The target is a phage tail assembly protein from Chitinibacteraceae.

Target sequence: MAEVTKDAKSGGETNSGQSLIKRLMYGVEFDGKLHSEFDLRLPTMGDNIAVFQALPEASGMEVHVSVIARCLTRLGEIPVDVLSSPGWLAERLVDDDYDLLSAAILEAKKKRKEQNSASLVSDATI

Starting binder sequence: MSRAERILRILDEIEREMPGWEFFRPIMDSMRAALRANGELSPEAELLFELFARRYERERGRRLQ

Structure prediction before any mutation:
């Protein structure tokens, strides 16, 4: 009786049924620890509207970071409600990691588009 | 000319003249695609475009960034 468990919950880059594990280069400090592993959902029109309305005087860059923050379904062990606090991530995200997250969103859009054009394999590594 | 053409022109202005807007290029491209396909934006896209345009005019008027 063999059981296979694919439990890559944290700490590692694995090819076990997930798209490439995404990690920040520098990480975000929270509660005395650096948090680096992340996952994203795609931004919606509603995400953009909410951030532009909540931060009417923020720069375009701060607005974009705040949209990304709404889209982070996971960043290490940081609670999602902390991540989504307006401006919280923008104050703590290293500039190279912002570039990384921006690219990750574009890559996620590309993959979703490819999946939509072909049969989707939503729970497997892309 | 048409409203769609005016929106397209403003989106091009924003992308060309305001550094920091390149990360909104994908959503602006989505707006362009909708305008070309349907001649108009959805109500949510219209709202977002108005927020873009208003912020663009504010930033352009300030020119201190």
């Amino acid at each position: 009786m063999a059981e296979v468990t694919k439990d890559a919950k944290s700490g590692g880059e694995t090819n076990s049924g997930q798209s490439l594990i995404k990690r920040l280069m520098y990480g975000v400090e929270f509660d005395g620890k650096l948090h680096s592993e992340f996952d994203l959902r795609l931004p919606t029109m509603g995400d953009n509207i909410a951030v532009f309305q909540a931060l009417p005087e923020a720069s375009g860059m701060e607005v974009h970071v705040s949209v990304i923050a709404r889209c982070l379904t996971r960043l290490g062990e940081i609670p999602v409600d902390v991540l989504s606090s307006p401006g919280w991530l923008a104050e703590r995200l290293v500039d190279d990691d912002y570039d990384l997250l921006s690219a990750a969103i574009l890559e996620a859009k590309k993959k979703r588009k490819e999946q939509n054009s072909a049969s989707l394999v939503s729970d497997a590594t892309i | 000319m048409s409203r769609a053409e005016r929106i397209l022109r403003i989106l091009d202005e924003i992308e060309r003249e305001m550094p920091g807007w390149e990360f909104f290029r994908p959503i602006m491209d989505s707006m362009r695609a909708a305008l070309r396909a349907n001649g108009e934006l959805s109500p949510e896209a219209e709202l977002l475009f108005e927020l873009f345009a208003r912020r663009y005019e504010r930033e352009r008027g300030r020119r201190l960034q």

All structures and effects on binding described here are computed predictions, not laboratory measurements.

Problem. The starting minibinder, the first reference for comparison, has no reliable placement on the target. What does changing F to W at position 52, in its third helix, do?

Solution. The mutant is predicted to bind far better and becomes the reference. Binder W52 rests against target F52, and its larger ring probably supplies the surface needed to settle the complex.

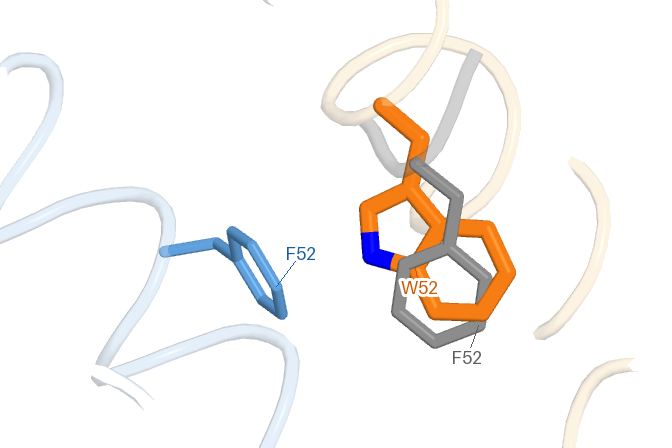
F to W at position 52 beside target F52, with the old side chain gray, the new one orange and the target blue. These views use one predicted model apiece and draw its polar contacts as dashes; the text counts only contacts that most of the models share.

Problem. Binder R55, in the third helix, touches target F52 and P56 and hydrogen bonds to the backbone of target L55, P56 and A58. What follows from R to F at position 55?

Solution. Predicted affinity is much lower, so R55 stays. The ring meets target F52, A58, S59, G60 and V63, while binder W21 and F23 switch partners. Losing the hydrogen bonds and the target P56 contact is a likely cost.

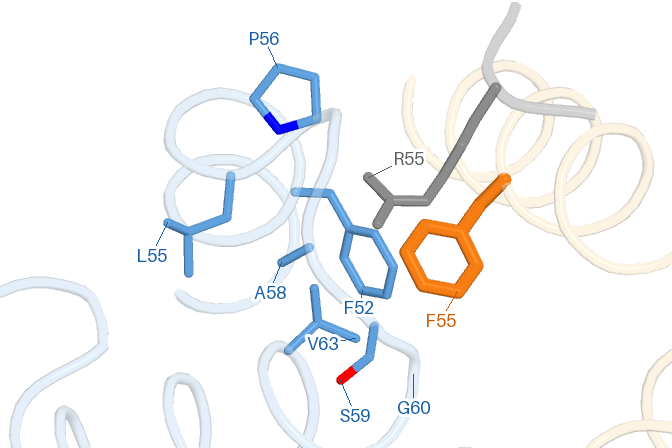
R to F at position 55, with target F52, P56 and A58.

Problem. Binder E44, also in the third helix, lies against target M45 and I49. How does E to Y at position 44 fare?

Solution. The change is predicted to weaken binding greatly and is dropped. The binder can no longer be placed reliably, perhaps because this position suits a flexible, charged side chain better than a bulky ring.

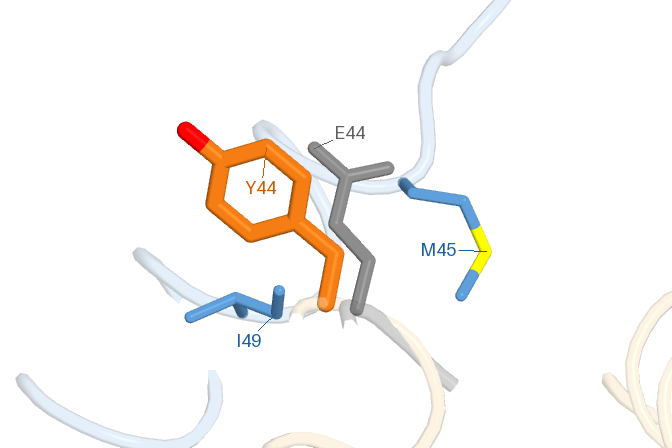
E to Y at position 44, with target M45 and I49.

Problem. One turn along, binder L47 touches target I49. What is the effect of L to Q at position 47?

Solution. Predicted binding is improved, and this mutant becomes the reference. Glutamine still touches target I49. It may suit a partly exposed site, with its carbon atoms against the target and its amide toward water.

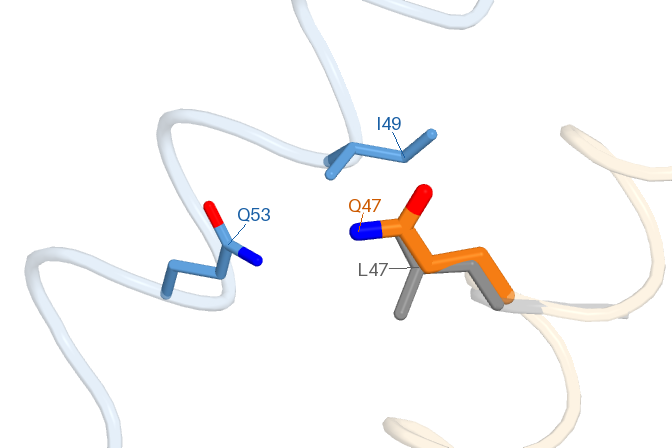
L to Q at position 47, with target I49 and Q53.

Problem. With Q47 in the binder, its E44 still contacts target M45 and I49. What does E to Y at position 44 do here?

Solution. The mutant is again predicted to bind far worse and is discarded. Tyrosine keeps both contacts, and binder R55 gains a hydrogen bond to the backbone of target F52, so the contacts do not explain the loss.

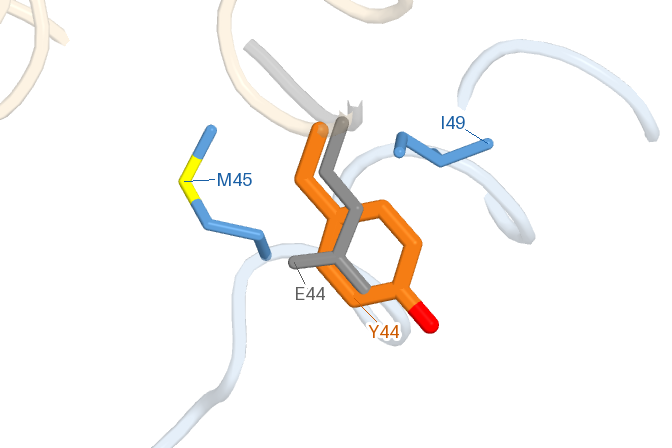
E to Y at position 44, beside target M45 and I49.

Problem. In the binder's second helix, F23 touches target M61, H64 and Y98. Binder P26, in the same helix, and E50, in the third, have no lasting contacts. What comes of F to L at position 23, P to D at position 26 and E to Q at position 50?

Solution. Predicted affinity is higher, and all three changes enter the reference. Binder L23 keeps target M61 and H64 but not Y98, binder D26 grazes target K109, and binder W21 leaves target G60. Removing proline may steady the helix, and aspartate may attract the lysine, but no single change can be credited.

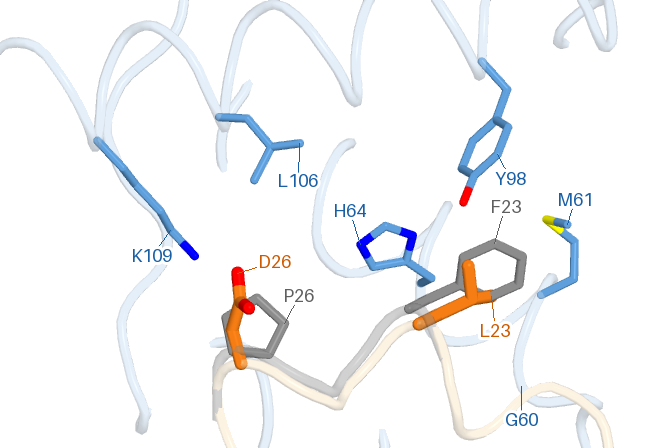
F to L at position 23 and P to D at position 26, with target M61, H64, Y98 and K109.

Problem. Binder W52 leans on target F52. What happens with W to F at position 52 in this newer reference?

Solution. Predicted binding is sharply reduced, so W52 stays. Phenylalanine still reaches target F52, which suggests that the size of the ring matters beyond simply making contact.

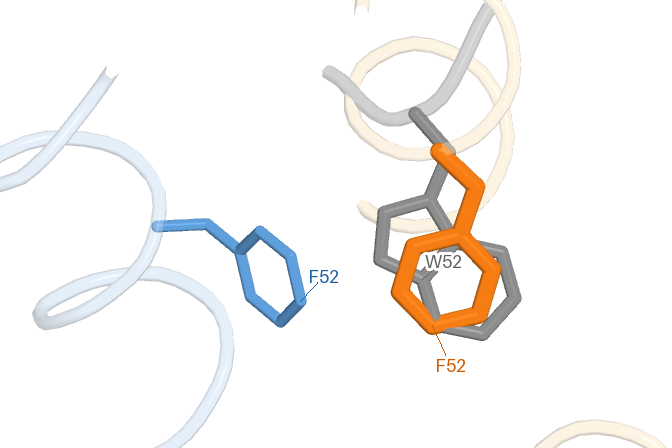
W to F at position 52, with target F52.

Problem. Binder E44 now rests on target M45. How does E to G at position 44 compare?

Solution. The mutant is predicted to bind worse and is set aside. Glycine only brushes target M45 and I49, and binder I27 loses target M45. Thinner packing and a more flexible helix are plausible causes.

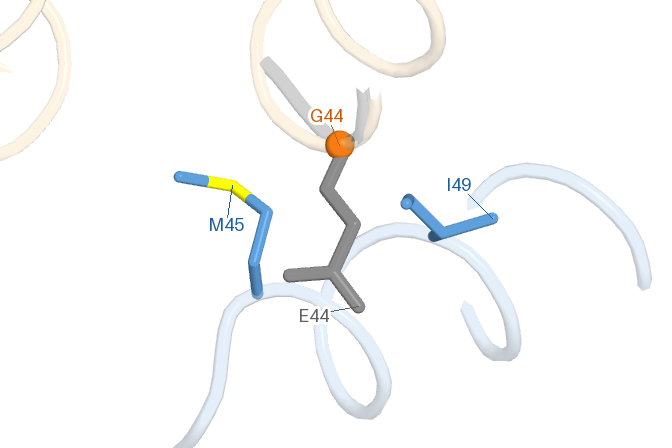
E to G at position 44, with target M45 and I49.

Problem. In the third helix, binder L48 sits among target M45, N48, I49 and F52. What does L to G at position 48 do?

Solution. Predicted affinity is far lower, and L48 is retained. No dependable complex emerges, probably because glycine empties a central hydrophobic site and loosens the helix.

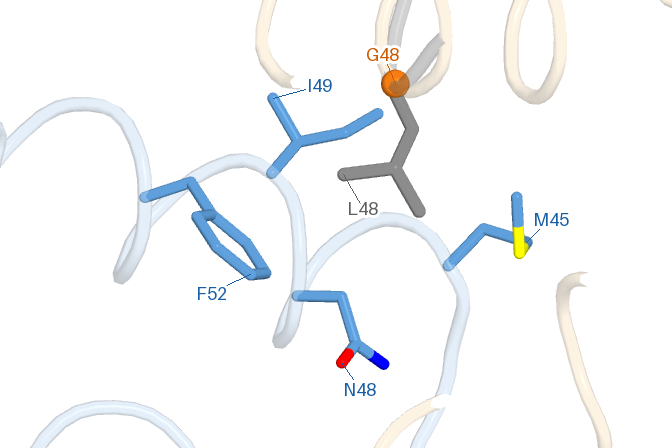
L to G at position 48, overlaid on the reference pose, with target M45, N48, I49 and F52.

Problem. Binder Q47 touches target I49, and binder W52 touches target F52. Binder R55 contacts target F52 and P56 and bonds to the target A58 backbone. What results from Q to E at position 47, W to M at position 52 and R to F at position 55?

Solution. Together they are predicted to weaken binding greatly, and none is kept. The binder's placement is uncertain. The change at 55 is harmful alone in an earlier reference and may contribute here.

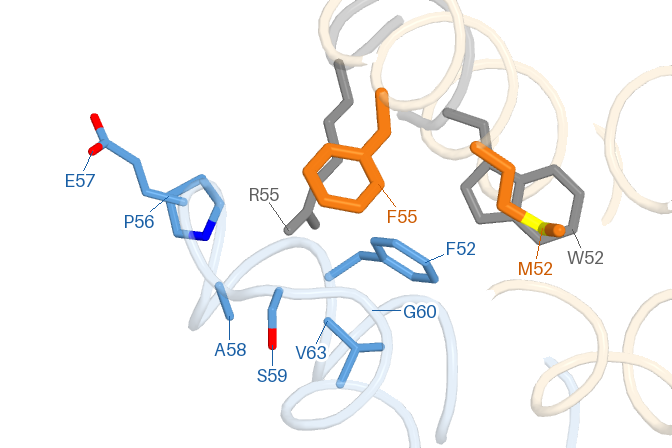
R to F at position 55 and W to M at position 52, with target F52, P56 and A58.

Problem. On the binder's second helix, W21 meets target F52, I27 meets target M45, and F24 meets target F52, G60, V63 and H64. What about W to N at position 21, F to S at position 24 and I to Y at position 27?

Solution. Predicted binding is greatly reduced, and the reference stands. The mutant finds no reliable placement. Replacing two aromatic rings with small polar groups probably uncovers target F52, though the three effects cannot be separated.

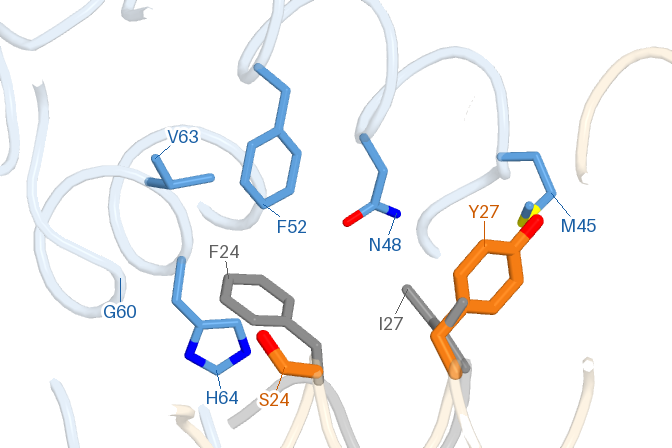
I to Y at position 27 and F to S at position 24, overlaid on the reference pose, with target M45, F52 and H64.

Problem. Binder L48 contacts target M45, N48, I49 and F52, binder R55 holds target F52, P56 and A58, and binder R62, farther along that helix, skims target E57. How do L to M at position 48, R to K at position 55 and R to Y at position 62 fare together?

Solution. The mutant is predicted to bind much worse and is dropped. Without a trustworthy pose the cause is unclear, although even conservative replacements may miss leucine's branched shape or arginine's hydrogen bonding.

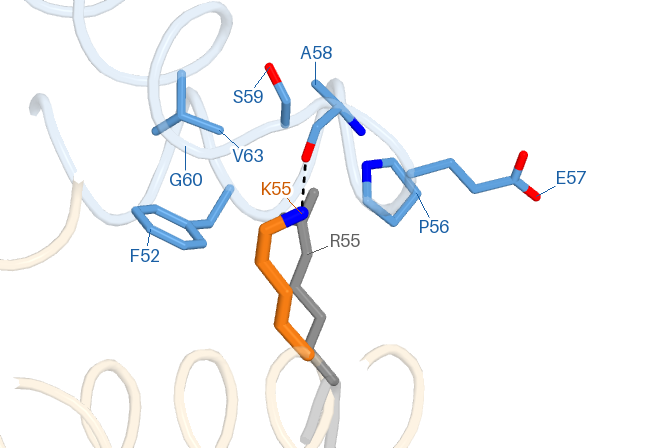
R to K at position 55, with target F52, P56 and A58.

Problem. Binder L23 touches target M61 and H64. Binder L48 and L51 share target I49 and F52, with L51 also reaching target Q53. What follows from L to M at position 23, L to R at position 48 and L to G at position 51?

Solution. Predicted affinity is much lower, so the leucines remain. The complex is poorly defined. A buried charge at 48 and a gap at 51 are both plausible causes.

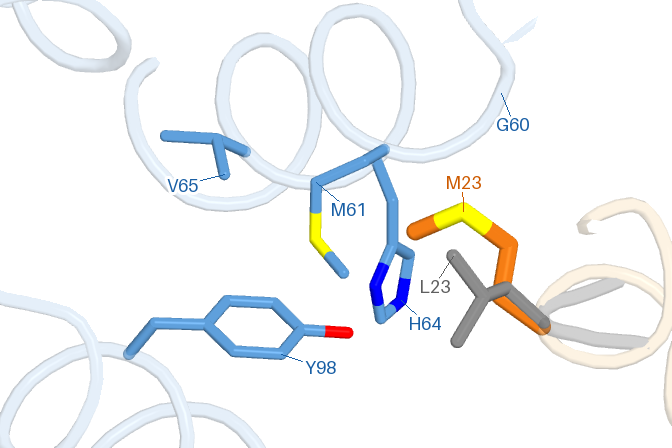
L to M at position 23, overlaid on the reference pose, with target M61, H64 and Y98.

Problem. Binder R55 lies along target F52 and P56, bonding to the target A58 backbone. What does R to M at position 55 do?

Solution. It is predicted to weaken binding greatly and is rejected. Methionine keeps only target F52. The binder shifts, its W21 and F24 leaving target F52 and its L23 trading target M61 for I68 and I105. Arginine may therefore help fix the whole binder's orientation.

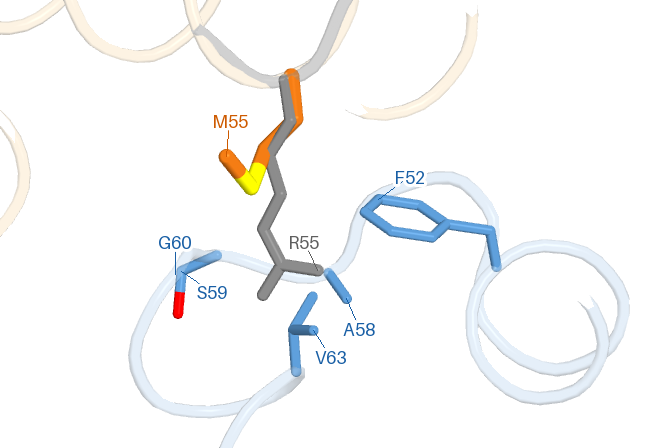
R to M at position 55, with the reference overlaid on the new pose near target F52 and A58.

Problem. Binder Q47 sits against target I49. What is the effect of Q to F at position 47?

Solution. Predicted binding is greatly reduced, and Q47 stays. The ring touches target I49 and Q53, while binder E44 loses target M45. Since glutamine also outperforms leucine, this site seems to prefer a polar side chain.

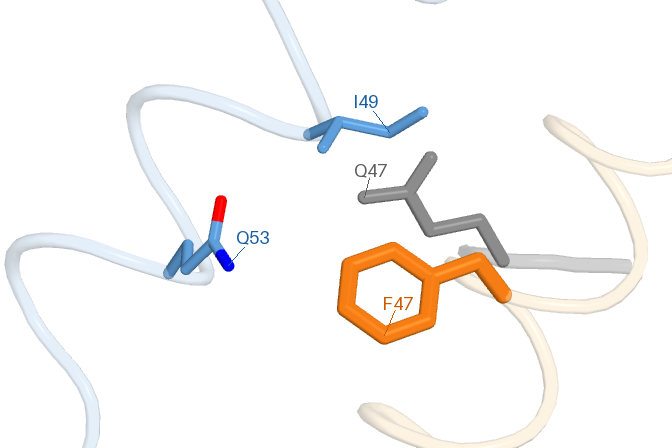
Q to F at position 47, with target I49 and Q53.

Problem. Binder E44 touches target M45, binder Q47 touches target I49, and binder L48 touches both, plus target N48 and F52. What comes of E to M at position 44, Q to W at position 47 and L to W at position 48?

Solution. The mutant is predicted to bind far worse and is discarded. It has no settled position on the target, possibly because adjacent tryptophans crowd the target helix.

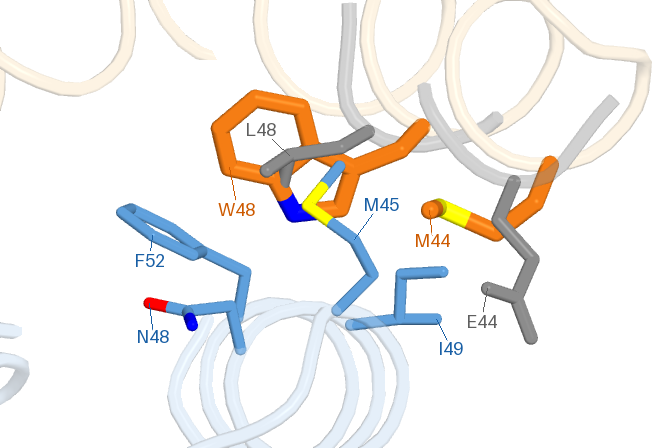
L to W at position 48 and E to M at position 44, overlaid on the reference pose, with target M45, I49 and F52.

Problem. Binder Q50 and R54 lack steady contacts, whereas neighboring R55 engages target F52, P56 and A58. What happens with Q to E at position 50, R to A at position 54 and R to Q at position 55?

Solution. Predicted affinity is far lower, and the reference stands. Binder Q55 touches target F52 and G60 and keeps the backbone bond to target A58, but misses target P56. The binder moves, its W21 leaving target F52 and its L23 leaving target M61 and H64. That hydrogen bond alone seems insufficient, though the other changes may contribute.

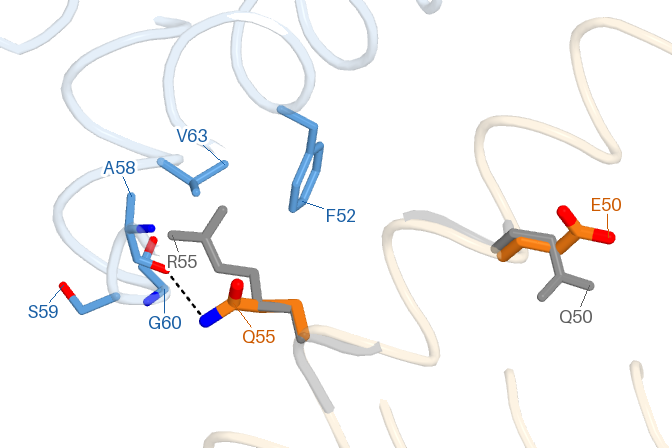
R to Q at position 55 and Q to E at position 50, with the reference overlaid on the new pose near target F52, A58 and G60.

Problem. Given binder R55's contacts with target F52, P56 and A58, how does R to Y at position 55 compare?

Solution. Predicted binding is much reduced, so arginine is kept. Tyrosine meets target F52, S59, G60 and V63, bonding to the backbone of S59 and G60. Binder F24 loses target G60 and V63, suggesting that the new ring competes for its space.

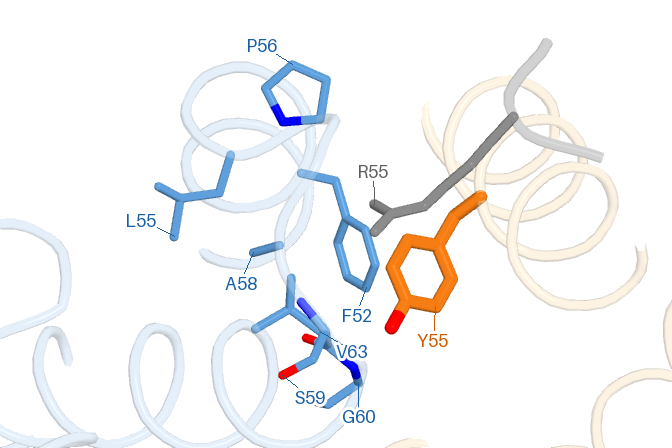
R to Y at position 55, with target F52, S59, G60 and V63.

Problem. Binder R58, in the third helix, hydrogen bonds to the backbone of target P56. What does R to Y at position 58 do?

Solution. The mutant is predicted to bind far worse and is dropped. Tyrosine makes no lasting contact, so a tether to the target loop is probably lost.

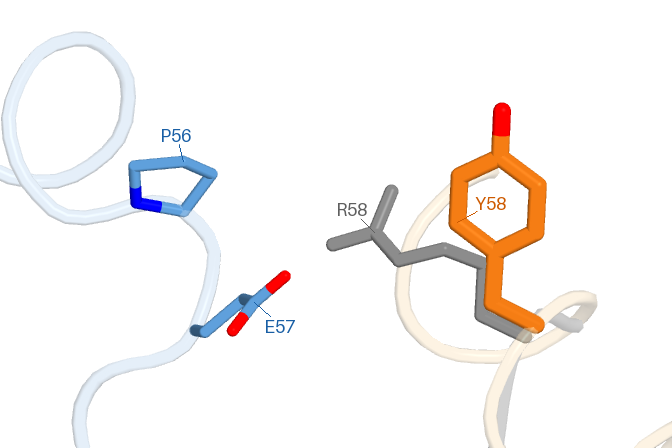
R to Y at position 58, with target P56 and E57.

The best design overall carries L23, D26, Q47, Q50 and W52, and is predicted to bind far better than the start, with a confidently modelled interface.

Final binder sequence: MSRAERILRILDEIEREMPGWELFRDIMDSMRAALRANGELSPEAEQLFQLWARRYERERGRRLQ

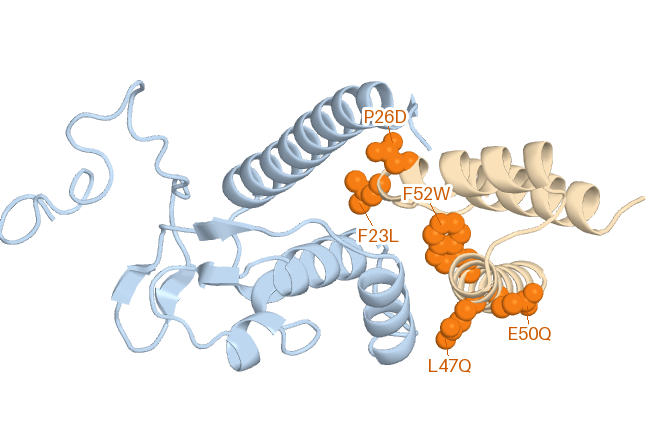
The final complex, with the target pale blue, the binder pale orange and side chains that differ from the start as orange spheres.

The predictions favor a binder that surrounds target F52 with hydrophobic side chains: tryptophan at 52, aromatic rings at 21 and 24, and leucines at 48 and 51. Binder L23 extends this surface to target M61 and H64, and binder I27 to target M45. Of these positions, only 48 and 52 are tested individually. Beside target M45 and I49, the predictions favor polar binder residues, glutamate at 44 and glutamine at 47. Arginines at 55 and 58 suit the backbone of the target loop at P56 and A58.

In the binder, the predictions argue against replacing either of those arginines, shrinking W52, placing glycine at 44 or 48, or adding aromatic bulk at 44 or 47.